User: The target is a KTSC domain-containing protein from the Bacteroidota/Chlorobiota group, and the binder is an antibody Fv.

Target: MEHYLNKSGNSPITRFLIEDEKVTVWYNDDTSYSYSYPRAGQPIVDKIKELAVLGEGLATFISQQAKFLYDHKIDKPGT

Starting Fv: VH: EVTLKESGPALVKPTQTLTLTCTFSGFGVSISDIGAGWIRQPPGKALEWLANIYLHDDKLYNPSLKNRLTISKDTSKNQVVLTMTNMDPVDTATYYCARLRGNTFIVWGQGTMVTVSS VL: DIQMTQSPSSLSASVGDRVTITCLASEDIDKFVAWYQQKPGKAPKLLIYAASYLQSGVPSRFSGSGSGTDYTLTISSLQPEDFATYYCQQYWTLLLTFGGGTKVEIK

Here is the predicted structure of the unmutated complex.
Amino acid sequence: MEHYLNKSGNSPITRFLIEDEKVTVWYNDDTSYSYSYPRAGQPIVDKIKELAVLGEGLATFISQQAKFLYDHKIDKPGT
Amino acid sequence: EVTLKESGPALVKPTQTLTLTCTFSGFGVSISDIGAGWIRQPPGKALEWLANIYLHDDKLYNPSLKNRLTISKDTSKNQVVLTMTNMDPVDTATYYCARLRGNTFIVWGQGTMVTVSS
Amino acid sequence: DIQMTQSPSSLSASVGDRVTITCLASEDIDKFVAWYQQKPGKAPKLLIYAASYLQSGVPSRFSGSGSGTDYTLTISSLQPEDFATYYCQQYWTLLLTFGGGTKVEIK
């Protein structure tokens, strides 16, 4: 699990985890979303990984190009 | 692997509502875990996207046809259903369902021809 | 709305020819383009996604390239089974749009 640099200062994304065919993204409310090759396709998942490492533009990309393509949404613990 | 088959009426009168069903078949398939879309093709013309339904029941519609389209899943029958209201002769087309991966269509049904005529 | 303009609308070619089909997007789509093959009376079949990725089971004579607004599908050596209509599709936006199609016919 890695810390999202949040270069803009305005992103709600705080952390991410990159796996071989999957990426998980955490938000500031501890909600997380996972994106995998079988559901979102390799190009979208790889773009999410690229922007996660870059630390900029990830939330915008997800909302505009990967909306609804998550395979799992995990709400924060205790909710 | 997963296969798709469209079913519905071959002939519809103007102003009627069209209901099309896409049945998913295959080993261990459940449509609750599958995104799907509908695409149509008028005779001799290009493909036109109609609607998508995603894993978590989120939906998107072609805005040029907004308020005429409804897409849903019937998980008890392994079916995705498209409803299109107020049919017109210009809606005459072959209607395809397809399985989504991302926002591309990786598996298509054979298509069903729908003619709209008095 | 992103418009996809395909060219040519049709072409005639011989078996063994190198065939090139182009698709022009009305705005930058960052390689989020797919290519489909449709034989007469059949459903479309996905060939290429993300501009250059070959779908499983598709022969290696098919390739895709491009960036920005300009994208190309190439068939390196046309085979008899490749006579079909080809469509591009953008998926940079959630409002999915197809090109007008390119019909490839036997010369």

What is the site like?

Reply: All structures and outcomes here are computed; none of these antibodies has been made or measured. The site is largely helical, with a neighboring loop. It offers nonpolar surface at target Pro43, Ile44, Phe61, Phe68 and Leu69, alongside charged Arg39, Asp46 and Lys47.

HC and LC mark the antibody's heavy and light chains, each numbered sequentially. The baseline is the best design so far, initially your Fv.

User: What does HC Tyr54→Val + HC His56→Tyr + LC Ala50→Val + LC Leu94→Lys do?

Reply: Predicted binding is much weaker. In the baseline, HC Tyr54, HC His56 and LC Leu94 hold the target's Lys67–Tyr70 loop, while LC Ala50 meets target Pro43. The candidate cannot be placed reliably, and no single edit can be blamed.

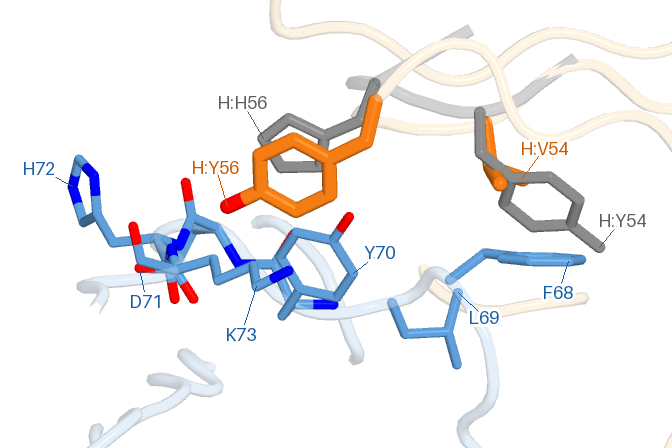
HC His56→Tyr + HC Tyr54→Val overlaid on the baseline pose near target Phe68 and Tyr70, with old side chains gray, new ones orange and target residues blue. Dashes in these pictures mark polar contacts in a single prediction; the text counts only contacts that most of the models share.

User: And HC Leu55→Met?

Reply: Predicted binding is about the same, so leucine stays. Both side chains rest against target Arg39, apparently offering it comparable nonpolar surface.

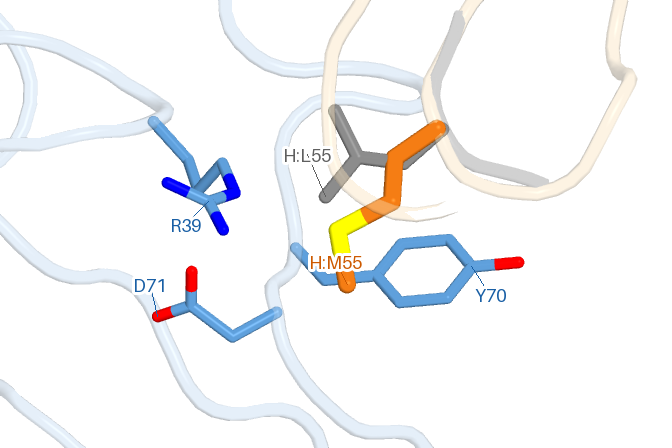
HC Leu55→Met beside target Arg39, Tyr70 and Asp71.

User: What about HC Tyr54→Phe + HC Arg101→Trp + LC Phe32→Ile + LC Trp92→Tyr?

Reply: This candidate has far weaker predicted binding. The edits disturb residues touching target Phe68, Gly41, Ile44 and Phe61, across much of the site. Without a dependable pose, the cause remains unclear.

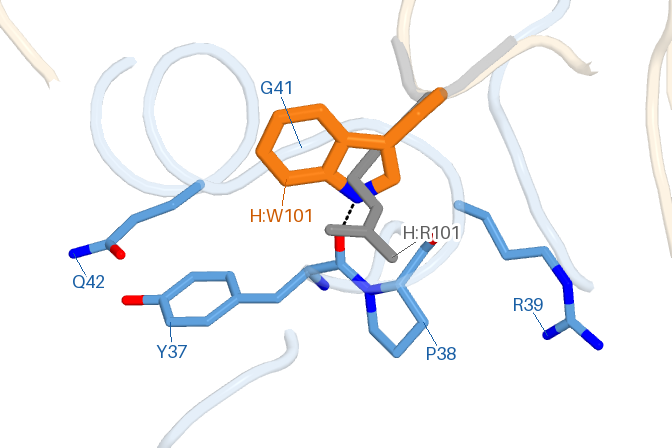
HC Arg101→Trp near target Pro38, Arg39 and Gly41.

User: HC Tyr54→Phe by itself?

Reply: Predicted binding is weaker. Either ring lies against target Phe68 and Leu69, and the light chain even gains contacts with target Pro43 and Gln65. The tyrosine hydroxyl seems to matter, though the contacts do not show why.

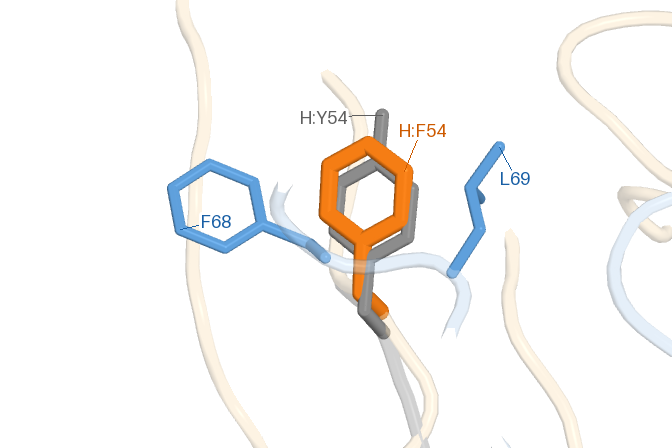
HC Tyr54→Phe with target Phe68 and Leu69.

User: How does HC His56→Asn + HC Asn103→Arg + LC Ala50→Ile + LC Trp92→Thr fare?

Reply: It makes predicted binding much weaker. Baseline HC His56 hydrogen-bonds to the backbone of target Tyr70, and LC Trp92 covers target Phe61 and Gln65. The candidate's placement is too uncertain to say what survives or which edit hurts.

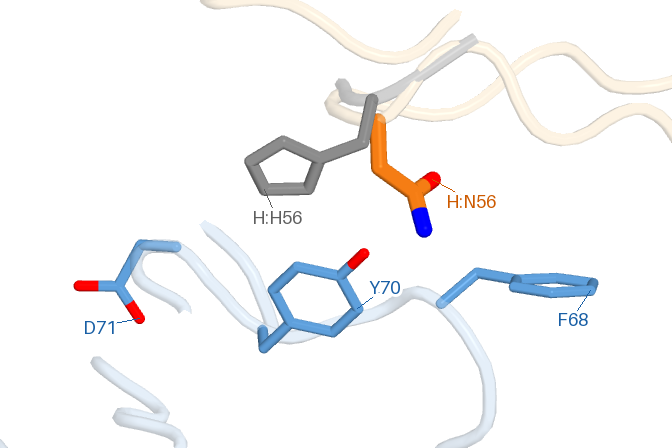
HC His56→Asn overlaid on the baseline pose near target Phe68, Tyr70 and Asp71.

User: What happens with HC Gly35→Asp?

Reply: Predicted binding is stronger, and this becomes the baseline. Glycine at this CDR-H1 position has no lasting target contact. Aspartate reaches target Arg39 and forms a salt bridge, so pairing opposite charges probably explains the gain.

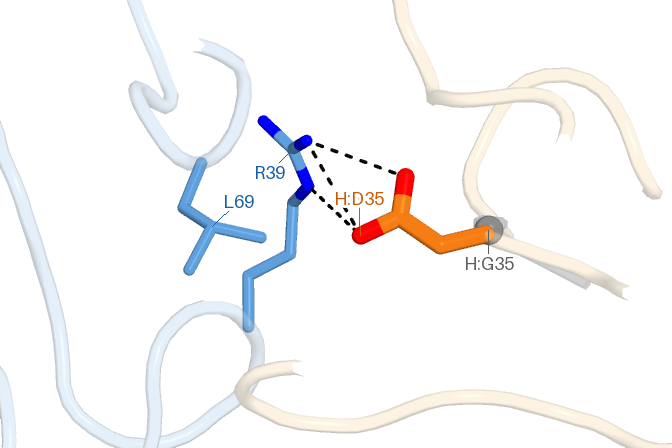
HC Gly35→Asp with target Arg39 and Leu69.

User: And LC Trp92→Thr by itself?

Reply: It gives stronger predicted binding and joins HC Asp35 in the baseline. The CDR-L3 tryptophan lies against target Phe61 and Gln65, with a backbone hydrogen bond to the latter. Threonine hydrogen-bonds to that glutamine, which LC Phe32 now touches too. A small polar residue may let its neighbors fit better. This edit also appears in an earlier losing combination, so a group's result cannot judge each member.

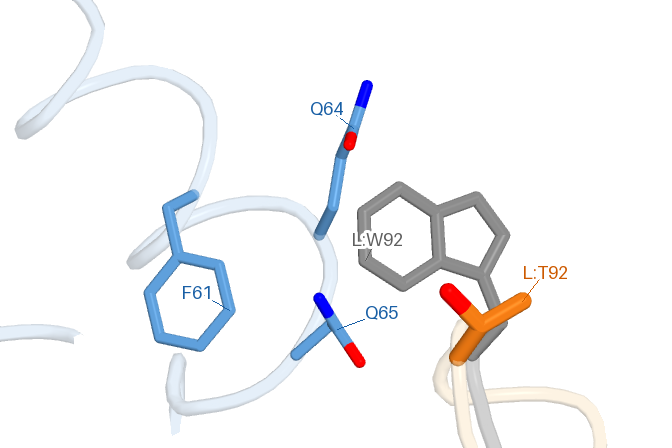
LC Trp92→Thr near target Phe61, Gln64 and Gln65.

User: What about HC Asp35→Glu + HC Arg101→Pro + LC Tyr49→Glu + LC Ala50→Thr?

Reply: Predicted binding is far weaker. HC Glu35 keeps the salt bridge, but HC Pro101 touches target Arg39 in place of Pro38 and Gly41, losing a hydrogen bond to the target backbone. LC Thr50 still meets target Pro43, whereas LC Glu49 and LC Tyr53 lose hold of it. Stripping aromatic rings from that proline may be costly, though no edit is isolated.

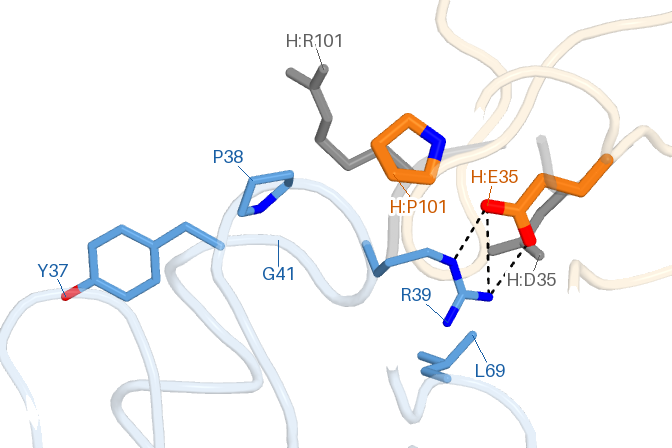
HC Arg101→Pro + HC Asp35→Glu near target Pro38, Arg39 and Gly41.

User: And HC Tyr54→Ile + HC Asp58→Ile + LC Phe32→Thr + LC Tyr91→Leu?

Reply: The result is much weaker predicted binding, with no trustworthy pose. In the baseline, HC Tyr54 and HC Asp58 meet target Phe68, and LC Phe32 spans target Pro43, Ile44, Phe61 and Gln65. Removing several rings plausibly sacrifices broad packing surfaces.

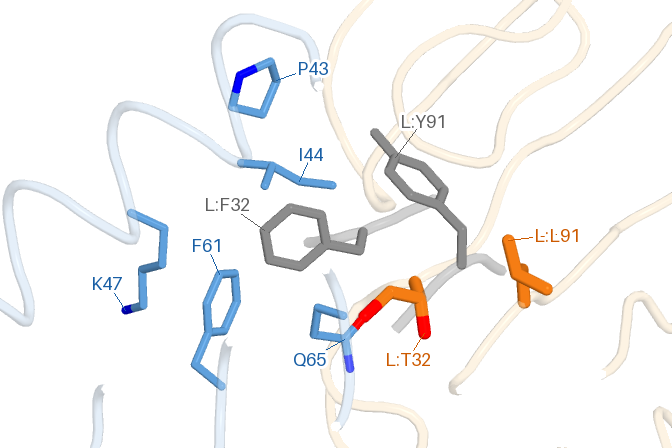
LC Phe32→Thr + LC Tyr91→Leu near target Ile44, Phe61 and Gln65.

User: What does HC Asn103→Leu do?

Reply: It leaves predicted binding essentially unchanged, and the baseline stands. In CDR-H3, asparagine hydrogen-bonds to the backbone of target Gln65; leucine instead nestles among target Ile44, Gln65 and Leu69. The new packing may roughly repay the lost bond.

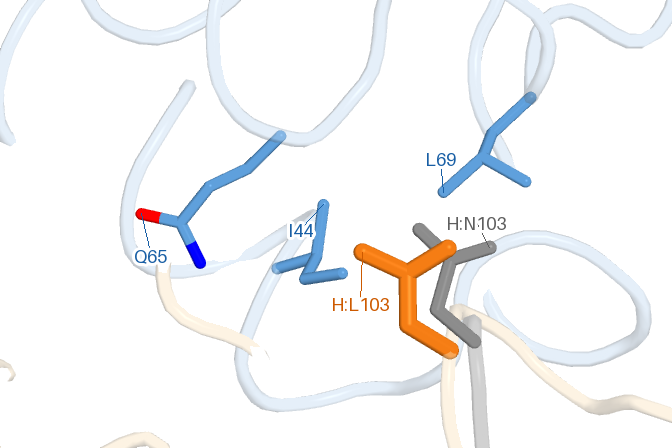
HC Asn103→Leu with target Ile44, Gln65 and Leu69.

User: How about HC Leu55→Met + HC Leu60→Val + HC Asn103→Leu + LC Tyr53→Arg?

Reply: Predicted binding is stronger, and all four edits enter the baseline. LC Arg53 trades tyrosine's contact with target Pro43 for one with Gln42 and a salt bridge to Asp46. HC Val60 touches target Phe68, which the baseline's leucine does not steadily do. HC Met55 adds target Asp71, and HC Leu103 again exchanges a hydrogen bond for packing.

Those last two edits are neutral when tried singly, which suggests the new charge pair or the valine helps, but the gain could depend on the combination.

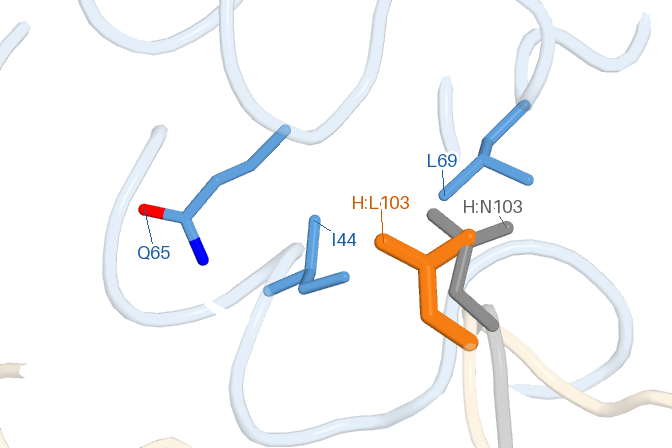
HC Asn103→Leu in this candidate, among target Ile44, Gln65 and Leu69.

User: What happens with HC Asp35→Lys?

Reply: Predicted binding becomes far weaker. Lysine reaches target Leu69 and hydrogen-bonds to the backbone of target Arg39, but the salt bridge is gone. Placing like charges together probably adds to that loss.

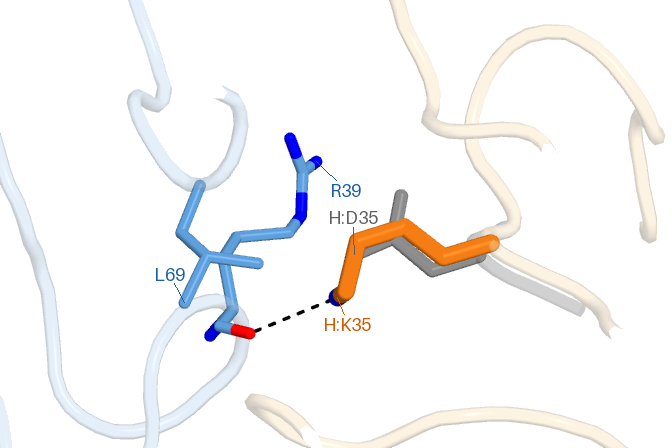
HC Asp35→Lys beside target Arg39 and Leu69.

User: And HC Arg101→Gly?

Reply: That candidate's predicted binding is weaker. Arginine leans on target Gly41, while the new glycine makes no consistent contact. Lost packing or a more flexible CDR-H3 may outweigh the hydrogen bond that LC Thr92 regains with target Gln65.

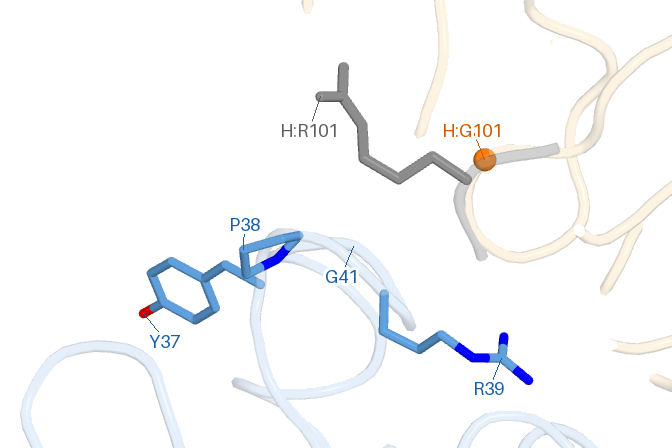
HC Arg101→Gly near target Pro38, Arg39 and Gly41.

User: What about HC Leu103→Phe?

Reply: Much weaker predicted binding follows. Leucine fits among target Ile44, Gln65 and Leu69, but phenylalanine yields no reliable pose. Since asparagine and leucine are both tolerated, the ring is probably too bulky.

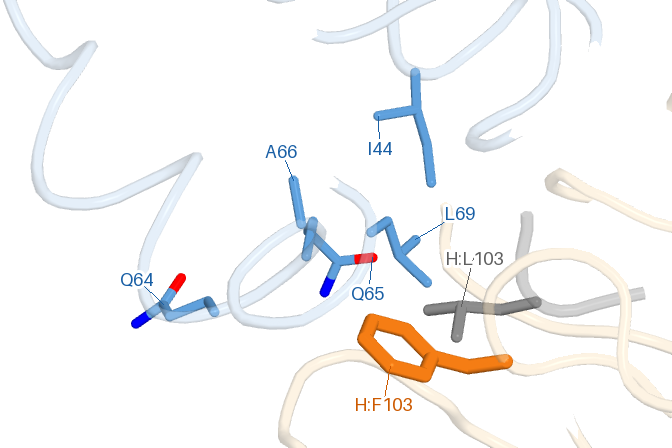
HC Leu103→Phe near target Ile44, Gln65 and Leu69.

User: And LC Leu94→Ser?

Reply: Predicted binding is far weaker. The backbone hydrogen bond with target Gln64 survives, but packing against target Gln65, Lys67 and Phe68 disappears. This points to the value of leucine's nonpolar side chain.

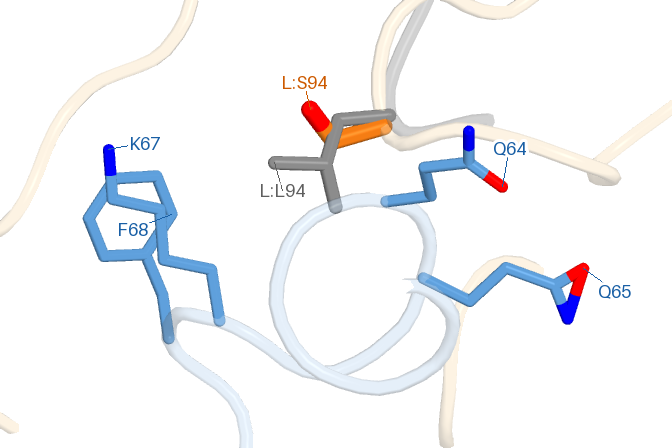
LC Leu94→Ser with target Gln64, Gln65, Lys67 and Phe68.

User: Which design comes out best?

Reply: The one carrying HC Gly35→Asp + HC Leu55→Met + HC Leu60→Val + HC Asn103→Leu + LC Tyr53→Arg + LC Trp92→Thr. Its predicted binding is far stronger than the starting Fv's, and its interface is modelled with confidence.

Final Fv: VH: EVTLKESGPALVKPTQTLTLTCTFSGFGVSISDIDAGWIRQPPGKALEWLANIYMHDDKVYNPSLKNRLTISKDTSKNQVVLTMTNMDPVDTATYYCARLRGLTFIVWGQGTMVTVSS VL: DIQMTQSPSSLSASVGDRVTITCLASEDIDKFVAWYQQKPGKAPKLLIYAASRLQSGVPSRFSGSGSGTDYTLTISSLQPEDFATYYCQQYTTLLLTFGGGTKVEIK

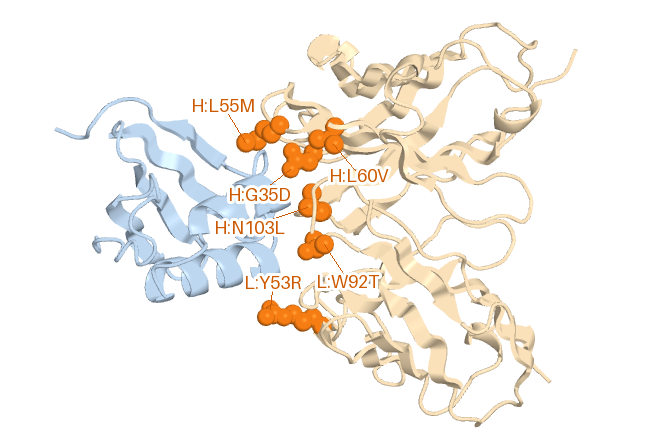
The final complex, with the target pale blue, the binder pale orange and side chains that differ from the start as orange spheres.

User: What does this target want from a binder?

Reply: The predictions favor complementary charges around well-fitted packing. The clearest case is acidic HC Asp35 opposite target Arg39; basic LC Arg53 opposite target Asp46 has support only in combination.

For the target loop around Phe68, they favor HC Tyr54 with its hydroxyl and nonpolar LC Leu94, while HC His56 bonds to the loop's backbone. Aromatic LC Phe32 and LC Tyr49 cover the patch around target Pro43, though neither is edited alone. HC Arg101 supplies a long side chain over target Gly41, HC position 103 suits a medium-sized residue, and LC position 92 prefers small, polar threonine to tryptophan.

They argue against positive charge at HC 35, glycine at HC 101, a bulky ring at HC 103, serine at LC 94, and replacing several aromatic contact residues at once.